The starting design is a nanobody that sits on an acyl carrier protein from Micromonospora, gripping it mainly through two loops, CDR2 and CDR3.

Target sequence: MSESSSQPEAVTVDQVAAEIVSPVLGVPSVAPDEDFFDHDATSLHLVRMAADAYQRYGVELPLPELFDEPTARGLCRLIREELGAAAGTP

Starting nanobody: DVQLVESGGGSVQAGGSLRLSCAASGRTSSLEVMAWFRQAPGKEREFVVAIVLLIGMTSYADSVKGRFTISVDNAKDTVYLQMNSLKPEDTAVYYCAAAERPRGLTTNYDYWGLGTQVTVSS

Structure prediction before any mutation:
């Protein structure tokens, strides 16, 4: 098992969009600031994105905050923040 | 195409409890989130609590955490607000709100009720 560095800056919006957001929404691509709900997303899709983030990065996202910024950029920011918090914890 | 009707408002002394109800009717199957807001005289309307109906996730304003509880019936077309340990600063008209897209839980609501008055005297 080999994962890239878990440093927050190694996670990019384009990577999150391509690997989590687009597959969950069933669309070929999504722009960084494109609102998930403009692609007929439901709350269950956002739950799936949080689960995929846990599986890929080992982070438990604060799900209500994803609802506040339901975009690939928002998801990336939350992943980076959780990775930074985890790095600072023993 | 969605109507919201609040009930349960009234007057109580500080420390008391009230339970508000909000019944949604019309095309309610498209709703994703329901919420309570309140507005005191001379103040801006403020967020109190929201619930994302499909998953049961809730978000409370800090000023009401631990005192207020939102719940929903099994049909998910009526929400309740149990208000305990009421304070005079909770005095306001309480509004039910609902949205089809849960885009920002503290803002962006499509449907609003007419409100119910809650008065808490010291």
């Amino acid at each position: 098992m080999s994962e890239s560095s878990s440093q927050p800056e190694a996670v990019t919006v384009d990577q999150v969009a391509a690997e989590i957001v687009s597959p969950v929404l069933g669309v070929p691509s999504v722009a960084p600031d494109e609102d998930f709900f403009d692609h007929d997303a439901t709350s269950l899709h956002l739950v799936r994105m949080a689960a995929d983030a846990y599986q890929r990065y080992g982070v438990e996202l604060p799900l209500p905050e994803l609802f506040d910024e339901p975009t690939a950029r928002g998801l990336c920011r939350l992943i980076r923040e959780e990775l930074g918090a985890a790095a600072g914890t023993p | 195409d969605v109507q919201l009707v609040e009930s349960g408002g009234g007057s109580v002394q500080a420390g008391g409890s009230l339970r508000l109800s909000c019944a949604a009717s019309g095309r309610t199957s498209s709703l994703e989130v329901m919420a309570w807001f309140r507005q005191a005289p001379g103040k801006e309307r403020e967020f109190v609590v929201a619930i994302v109906l499909l998953i049961g996730m809730t978000s409370y304003a800090d000023s009401v955490k631990g005192r207020f509880t939102i719940s929903v019936d099994n049909a998910k077309d009526t929400v309740y607000l149990q208000m305990n340990s009421l304070k005079p600063e909770d005095t306001a008209v309480y509004y039910c709100a609902a949205a089809e897209r849960p885009r920002g839980l503290t803002t962006n609501y499509d449907y609003w009720g007419l409100g119910t008055q809650v008065t808490v005297s010291s």

Numbering runs sequentially along each chain, not by an antibody scheme. Every structure and outcome here is a model's prediction, plausible but unverified by experiment.

In CDR2, Val52, Ile55 and Met57 gather around the target's Phe67. In CDR3, Pro102 and Leu105 touch the same ring, while Arg101 and Arg103 pair with target aspartates. From CDR1, Glu32 reaches the target's Thr42 and Ser43. Each variant is built on the best design so far, the incumbent, and compared with it. All substitutions are in the binder.

The first variant changes glutamate 32 to histidine, leucine 54 to tyrosine, proline 102 to glycine and arginine 103 to histidine. Glu32 hydrogen-bonds to target Ser43, which Leu54 grazes; Pro102 rests on Phe37 and Phe67, and Arg103 pairs with Asp35 and Asp38. With these substitutions, the complex is predicted to be far less stable. No reliable pose emerges, and no single change can be blamed.

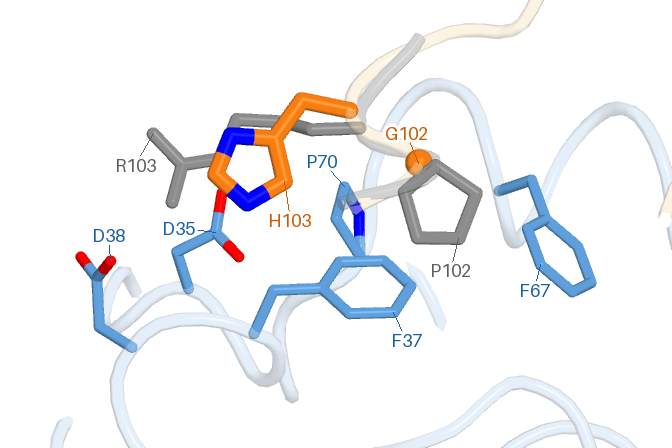
Arginine 103 to histidine and proline 102 to glycine, with old side chains gray, new ones orange, and target residues, including Asp35, Phe37, Asp38 and Phe67, blue. In every panel, a dashed line is a polar contact in that particular model; the discussion ignores those that don't recur across predictions.

Next come isoleucine 55 to leucine, arginine 101 to leucine, glycine 104 to aspartate and leucine 105 to arginine. Ile55 and Leu105 touch target Phe67, Gly104 hydrogen-bonds to its backbone, and Arg101 pairs with Asp38. This binder is expected to bind far less avidly than the incumbent. The model cannot place it confidently, perhaps because new charges land beside a nonpolar ring.

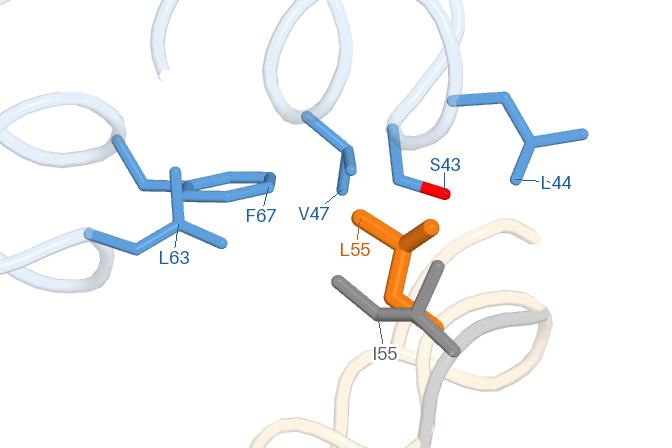
Isoleucine 55 to leucine, overlaid on the earlier pose, near target Ser43, Val47 and Phe67.

Arginine 103 to glycine is tried alone, at a position that forms salt bridges with target Asp35 and Asp38. Once it is introduced, the nanobody becomes a weaker binder in the model. Gly103 only brushes Phe37, Phe67 and Pro70. The binder's Leu105 gains a backbone hydrogen bond to Asp68, but Glu32 comes off Thr42. In this pose the lost salt bridges probably outweigh the gain.

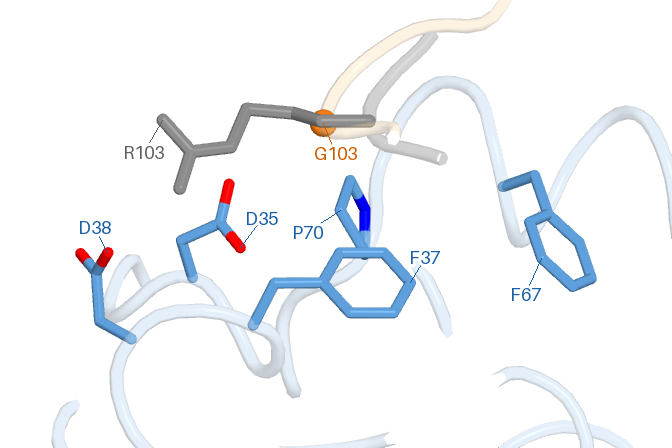
Arginine 103 to glycine, with target Asp35, Phe37 and Asp38.

Glutamate 32 to threonine alters the residue lying against target Thr42 and hydrogen-bonding to Ser43. Assuming the binder acquires it, the modelled complex will be much less stable. Its placement becomes uncertain. Threonine may be too short to reach Ser43, which this design has no other hydrogen bond to secure.

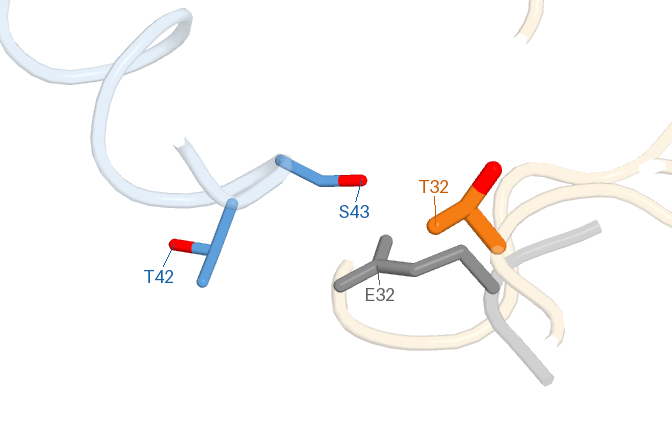
Glutamate 32 to threonine, with target Thr42 and Ser43.

Proline 102 to tryptophan enlarges the residue resting on target Phe37 and Phe67. The variant is predicted to bind far less avidly. It has no dependable pose, plausibly because the indole is too large for the space beside the two rings.

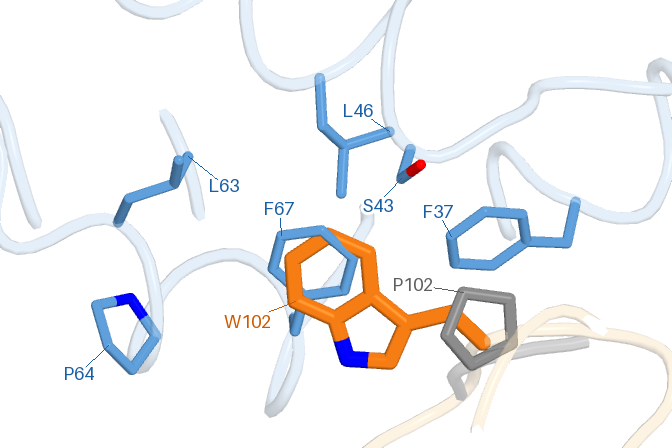
Proline 102 to tryptophan, overlaid on the earlier pose, near target Phe37 and Phe67.

Another variant combines glutamate 32 to lysine, valine 33 to glycine, proline 102 to aspartate and glycine 104 to arginine. Glu32 holds target Ser43, Val33 has no lasting contact, Pro102 touches both phenylalanines, and Gly104 bonds to the Phe67 backbone. Together, these make a much tighter predicted binder, which becomes the incumbent.

The pose shifts. Asp102 nestles against target Phe37, Thr42 and Ser43, hydrogen-bonding to both the side chain and backbone of Ser43. That serine lies at the start of a helix, where exposed backbone amides typically welcome a carboxylate. Arg104 forms a salt bridge with Asp35, hydrogen-bonds to the Asp68 backbone and lies against Pro70, while the binder's Leu105 picks up Pro64. Lys32 and Gly33 make no steady contact, Arg101 leaves Phe37 and Asp38, and Arg103 leaves Asp35. The new polar anchors probably explain the gain, although the four substitutions cannot be credited separately.

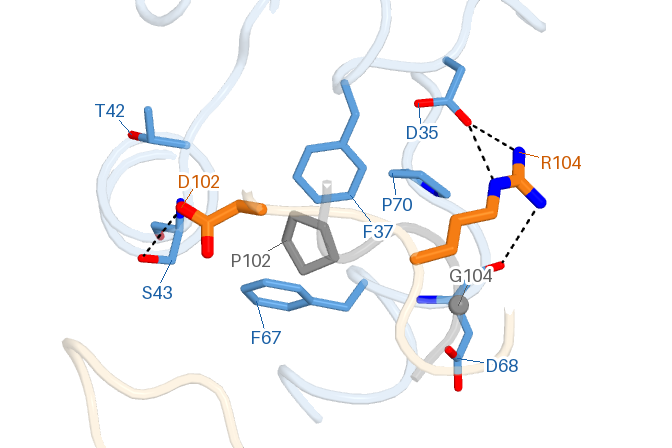
Proline 102 to aspartate and glycine 104 to arginine, with target Asp35, Phe37, Ser43, Asp68 and Pro70.

Methionine 57 to phenylalanine changes the residue spanning target Leu63, Pro64 and Phe67. The resulting complex is computed to be far less stable. Phe57 keeps all three partners, but the binder's Ile55 loses Val47 and its Leu105 loses Pro64. A rigid ring seems to displace neighbours that flexible methionine accommodates.

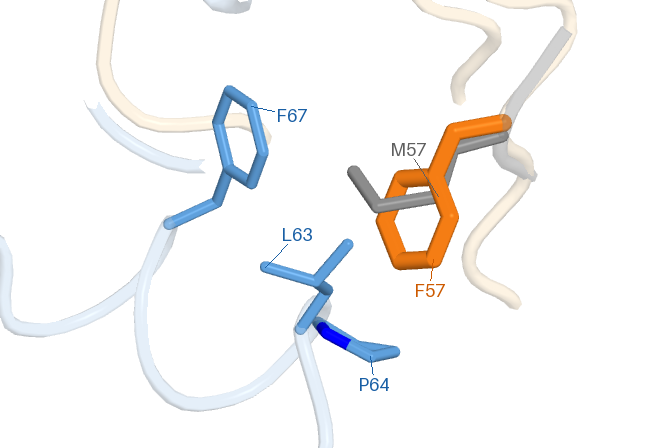
Methionine 57 to phenylalanine, with target Leu63, Pro64 and Phe67.

Aspartate 102 to serine replaces the carboxylate that hydrogen-bonds to target Ser43. This binder is expected to bind much less avidly than the incumbent. The model finds no convincing arrangement, suggesting that a short, neutral hydroxyl cannot hold both the serine's side chain and its backbone.

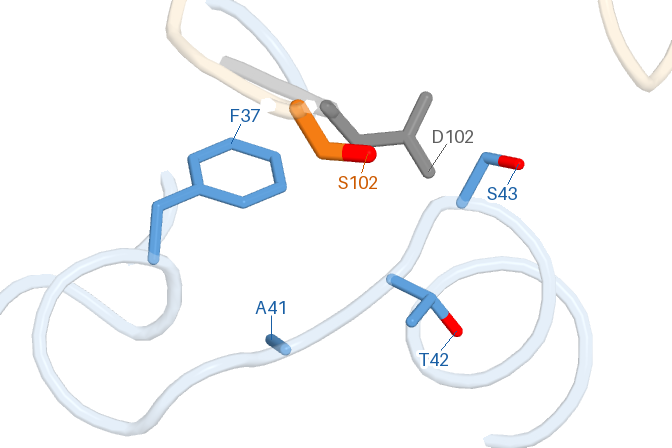
Aspartate 102 to serine, with target Phe37, Thr42 and Ser43.

Valine 52 to isoleucine, methionine 57 to phenylalanine, aspartate 102 to proline and arginine 104 to glutamine arrive together. Val52 and Met57 touch target Phe67, Asp102 holds Ser43, and Arg104 pairs with Asp35. With them, the nanobody becomes a far weaker binder in the model. No pose is trustworthy. Both charged anchors are gone, and Phe57 is already unfavorable alone.

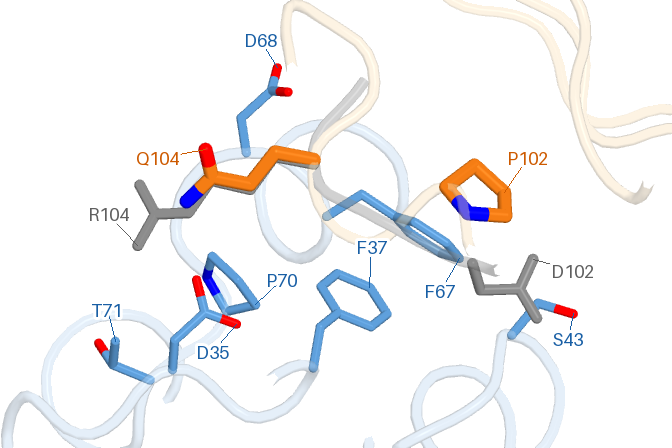
Aspartate 102 to proline and arginine 104 to glutamine, overlaid on the earlier pose, near target Asp35, Ser43 and Asp68.

Leucine 105 to valine shortens the side chain lying across target Pro64 and Phe67. Assuming this substitution, the predicted complex is much less stable. Val105 keeps Phe67 but loses Pro64, and a new contact between the binder's Ile55 and Phe67 does not compensate. Covering both residues apparently takes leucine's reach.

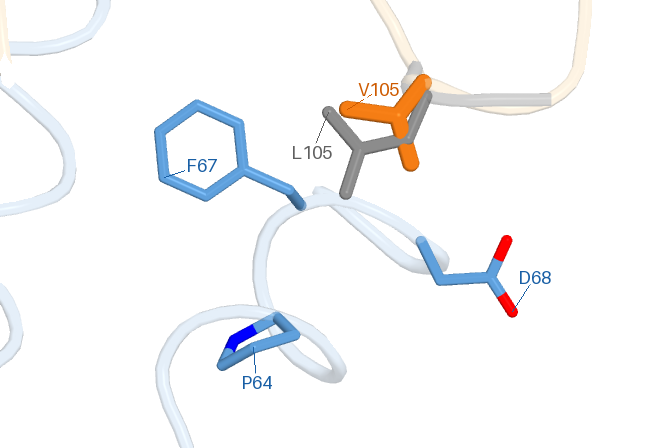
Leucine 105 to valine, with target Pro64, Phe67 and Asp68.

Serine 59 to phenylalanine puts a ring where a small side chain meets target Pro64. The variant is predicted to bind less avidly. Phe59 still touches Pro64 and finds no further partner, so the contacts leave the decline unexplained.

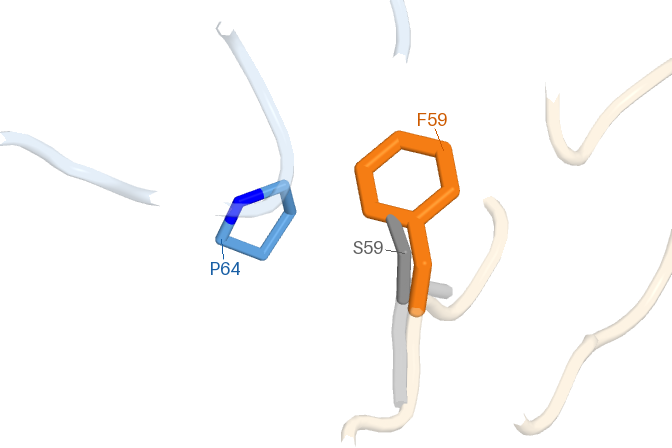
Serine 59 to phenylalanine, with target Pro64.

Aspartate 102 to tyrosine changes the residue set against target Phe37, Thr42 and Ser43. Once it is introduced, the modelled binder is far weaker. It does not settle into a clear pose. Tyrosine, like serine, offers a hydroxyl without a charge, and its bulk probably adds crowding.

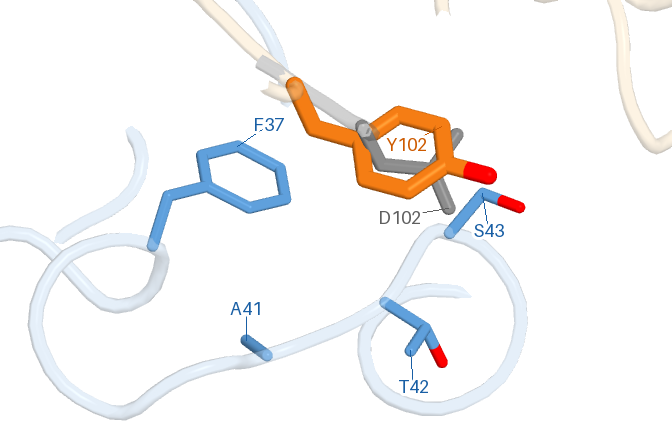
Aspartate 102 to tyrosine, with target Phe37, Thr42 and Ser43.

Threonine 106 to isoleucine alters a residue that only skims target Asp68. With it, the complex is expected to be far less stable. Ile106 makes the same faint contact, so the interface gives no clear reason; an effect on the shape of CDR3 is possible.

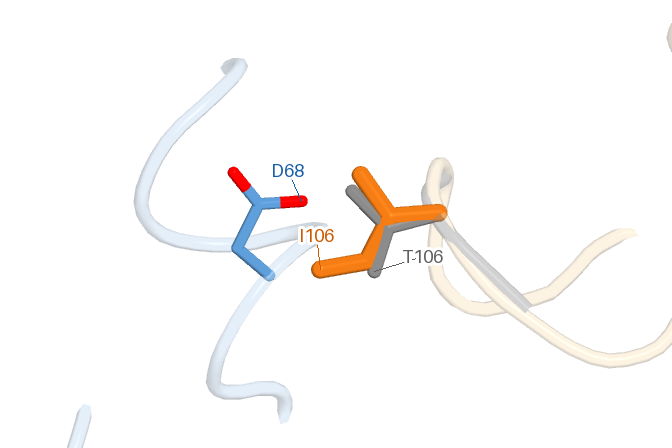
Threonine 106 to isoleucine, with target Asp68.

Valine 52 to phenylalanine enlarges a side chain that rests on target Phe67. This binder is computed to bind much less avidly than the incumbent. Phe52 keeps that contact and the binder's Ile55 gains Leu44, but Leu105 slips off Pro64. As at position 57, extra bulk beside Phe67 appears to disturb the surrounding fit.

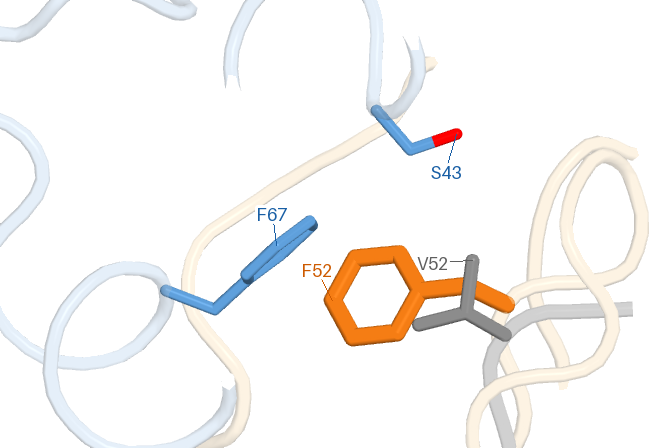
Valine 52 to phenylalanine, with target Ser43 and Phe67.

Leucine 105 to alanine trims the residue covering target Pro64 and Phe67 to a methyl group. The nanobody becomes a far weaker predicted binder. Whereas the valine variant retains a pose, this one has none the model trusts, consistent with a need for substantial nonpolar surface here.

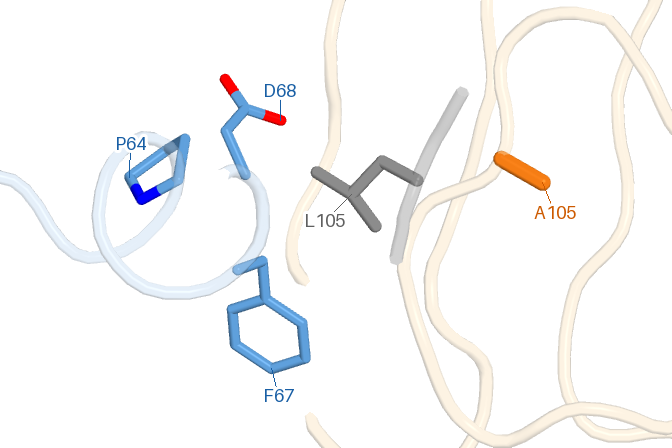
Leucine 105 to alanine, with target Pro64, Phe67 and Asp68.

Arginine 103 to glycine returns on the current incumbent, where the arginine merely grazes target Phe37 and Phe67. Assuming the binder acquires it, the modelled complex is more stable, and this variant becomes the incumbent. Gly103 touches the same rings just as lightly, while the binder's Leu105 now also presses against Asp68. In the starting design this substitution costs two salt bridges. Here there are none to lose, and glycine's flexibility may let the loop settle closer.

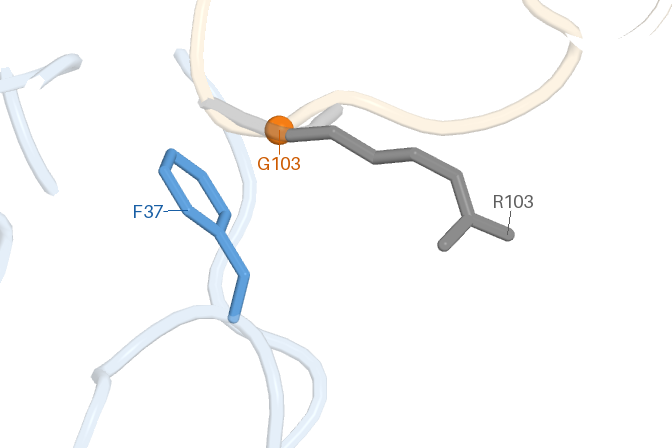
Arginine 103 to glycine, with target Phe37.

The next variant carries valine 52 to alanine, leucine 54 to serine, arginine 104 to tyrosine and leucine 105 to aspartate. Val52 touches target Phe67, Leu54 meets Leu44, Arg104 pairs with Asp35, and Leu105 covers Pro64, Phe67 and Asp68. It is predicted to bind far less avidly. Its position is unresolved, plausibly because nonpolar surface and a salt bridge disappear while a carboxylate arrives beside Asp68.

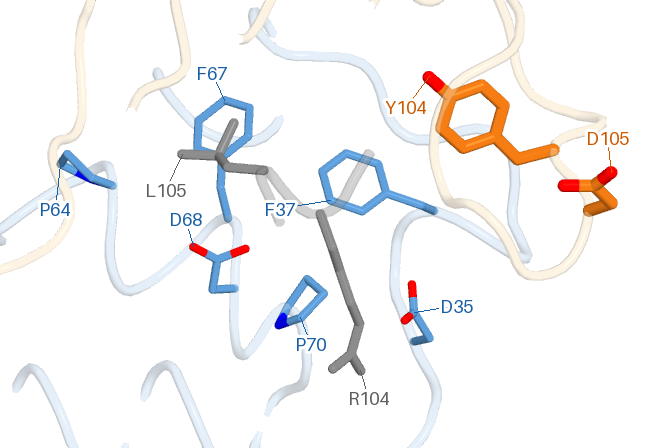
Arginine 104 to tyrosine and leucine 105 to aspartate, overlaid on the earlier pose, near target Asp35, Phe67 and Asp68.

Valine 52 to phenylalanine is then combined with leucine 54 to tyrosine, arginine 104 to alanine and leucine 105 to glutamine. The old residues again meet target Phe67, Leu44, Asp35 and Pro64, among others. Once these are introduced, the binder is expected to be much weaker. No credible pose results. Phe52 is unfavorable alone in an earlier design, and Ala104 cannot form a salt bridge, but the individual costs are unknown.

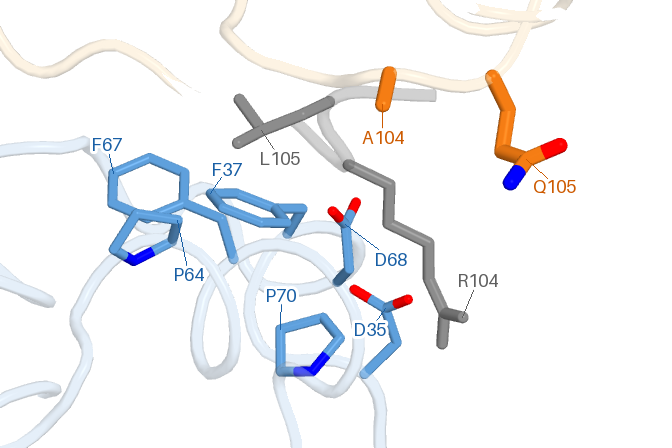
Arginine 104 to alanine and leucine 105 to glutamine, overlaid on the earlier pose, near target Asp35, Pro64 and Phe67.

Another combination is serine 59 to arginine, aspartate 102 to threonine, arginine 104 to glycine and leucine 105 to tyrosine. Ser59 and Leu105 touch target Pro64, Asp102 holds Ser43, and Arg104 links Asp35, Asp68 and Pro70. With these substitutions, the computed complex is far less stable. The model cannot dock it with confidence, probably in part because both charged anchors are removed.

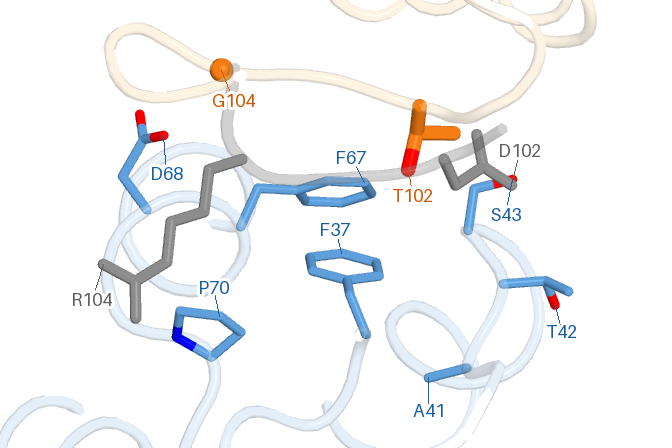
Aspartate 102 to threonine and arginine 104 to glycine, overlaid on the earlier pose, near target Phe37, Ser43 and Asp68.

The best design overall carries glutamate 32 to lysine, valine 33 to glycine, proline 102 to aspartate, arginine 103 to glycine and glycine 104 to arginine. It is predicted to bind far more tightly than the start, through a confidently modelled interface.

Final nanobody: DVQLVESGGGSVQAGGSLRLSCAASGRTSSLKGMAWFRQAPGKEREFVVAIVLLIGMTSYADSVKGRFTISVDNAKDTVYLQMNSLKPEDTAVYYCAAAERDGRLTTNYDYWGLGTQVTVSS

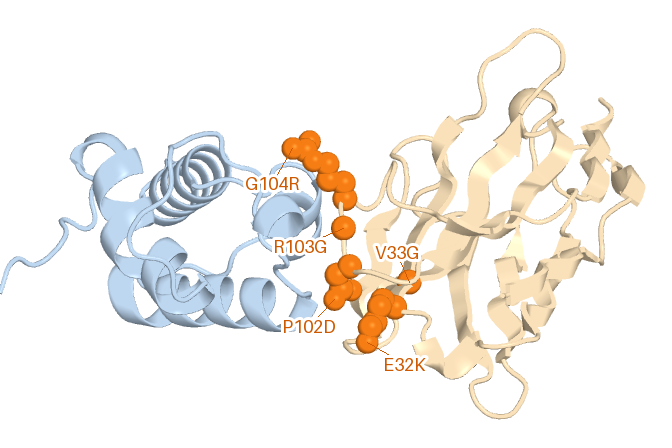
The whole final complex, with the target pale blue, the binder pale orange and side chains that differ from the start as orange spheres.

The predictions favor a binder that covers the target's Leu63, Pro64 and Phe67 with moderately sized nonpolar side chains: valine at 52, methionine at 57 and leucine at 105. Alongside them, the binder's Leu54 and Ile55 meet target Leu44 and Val47, and a small Ser59 borders Pro64.

They also favor two charged anchors in CDR3. Aspartate at 102 holds the side chain and backbone of target Ser43, and neither serine nor tyrosine can replace it. Arginine at 104 reaches Asp35, Asp68 and Pro70, though it is never changed alone. Glycine suits position 103 once the arginine there has no salt bridges, and the backbones of Leu105 and Thr106 hydrogen-bond to target Asp68.

What the predictions disfavor is phenylalanine at 52, 57 or 59, a shorter side chain at 105, isoleucine at 106, and any tested combination that strips out the charged anchors.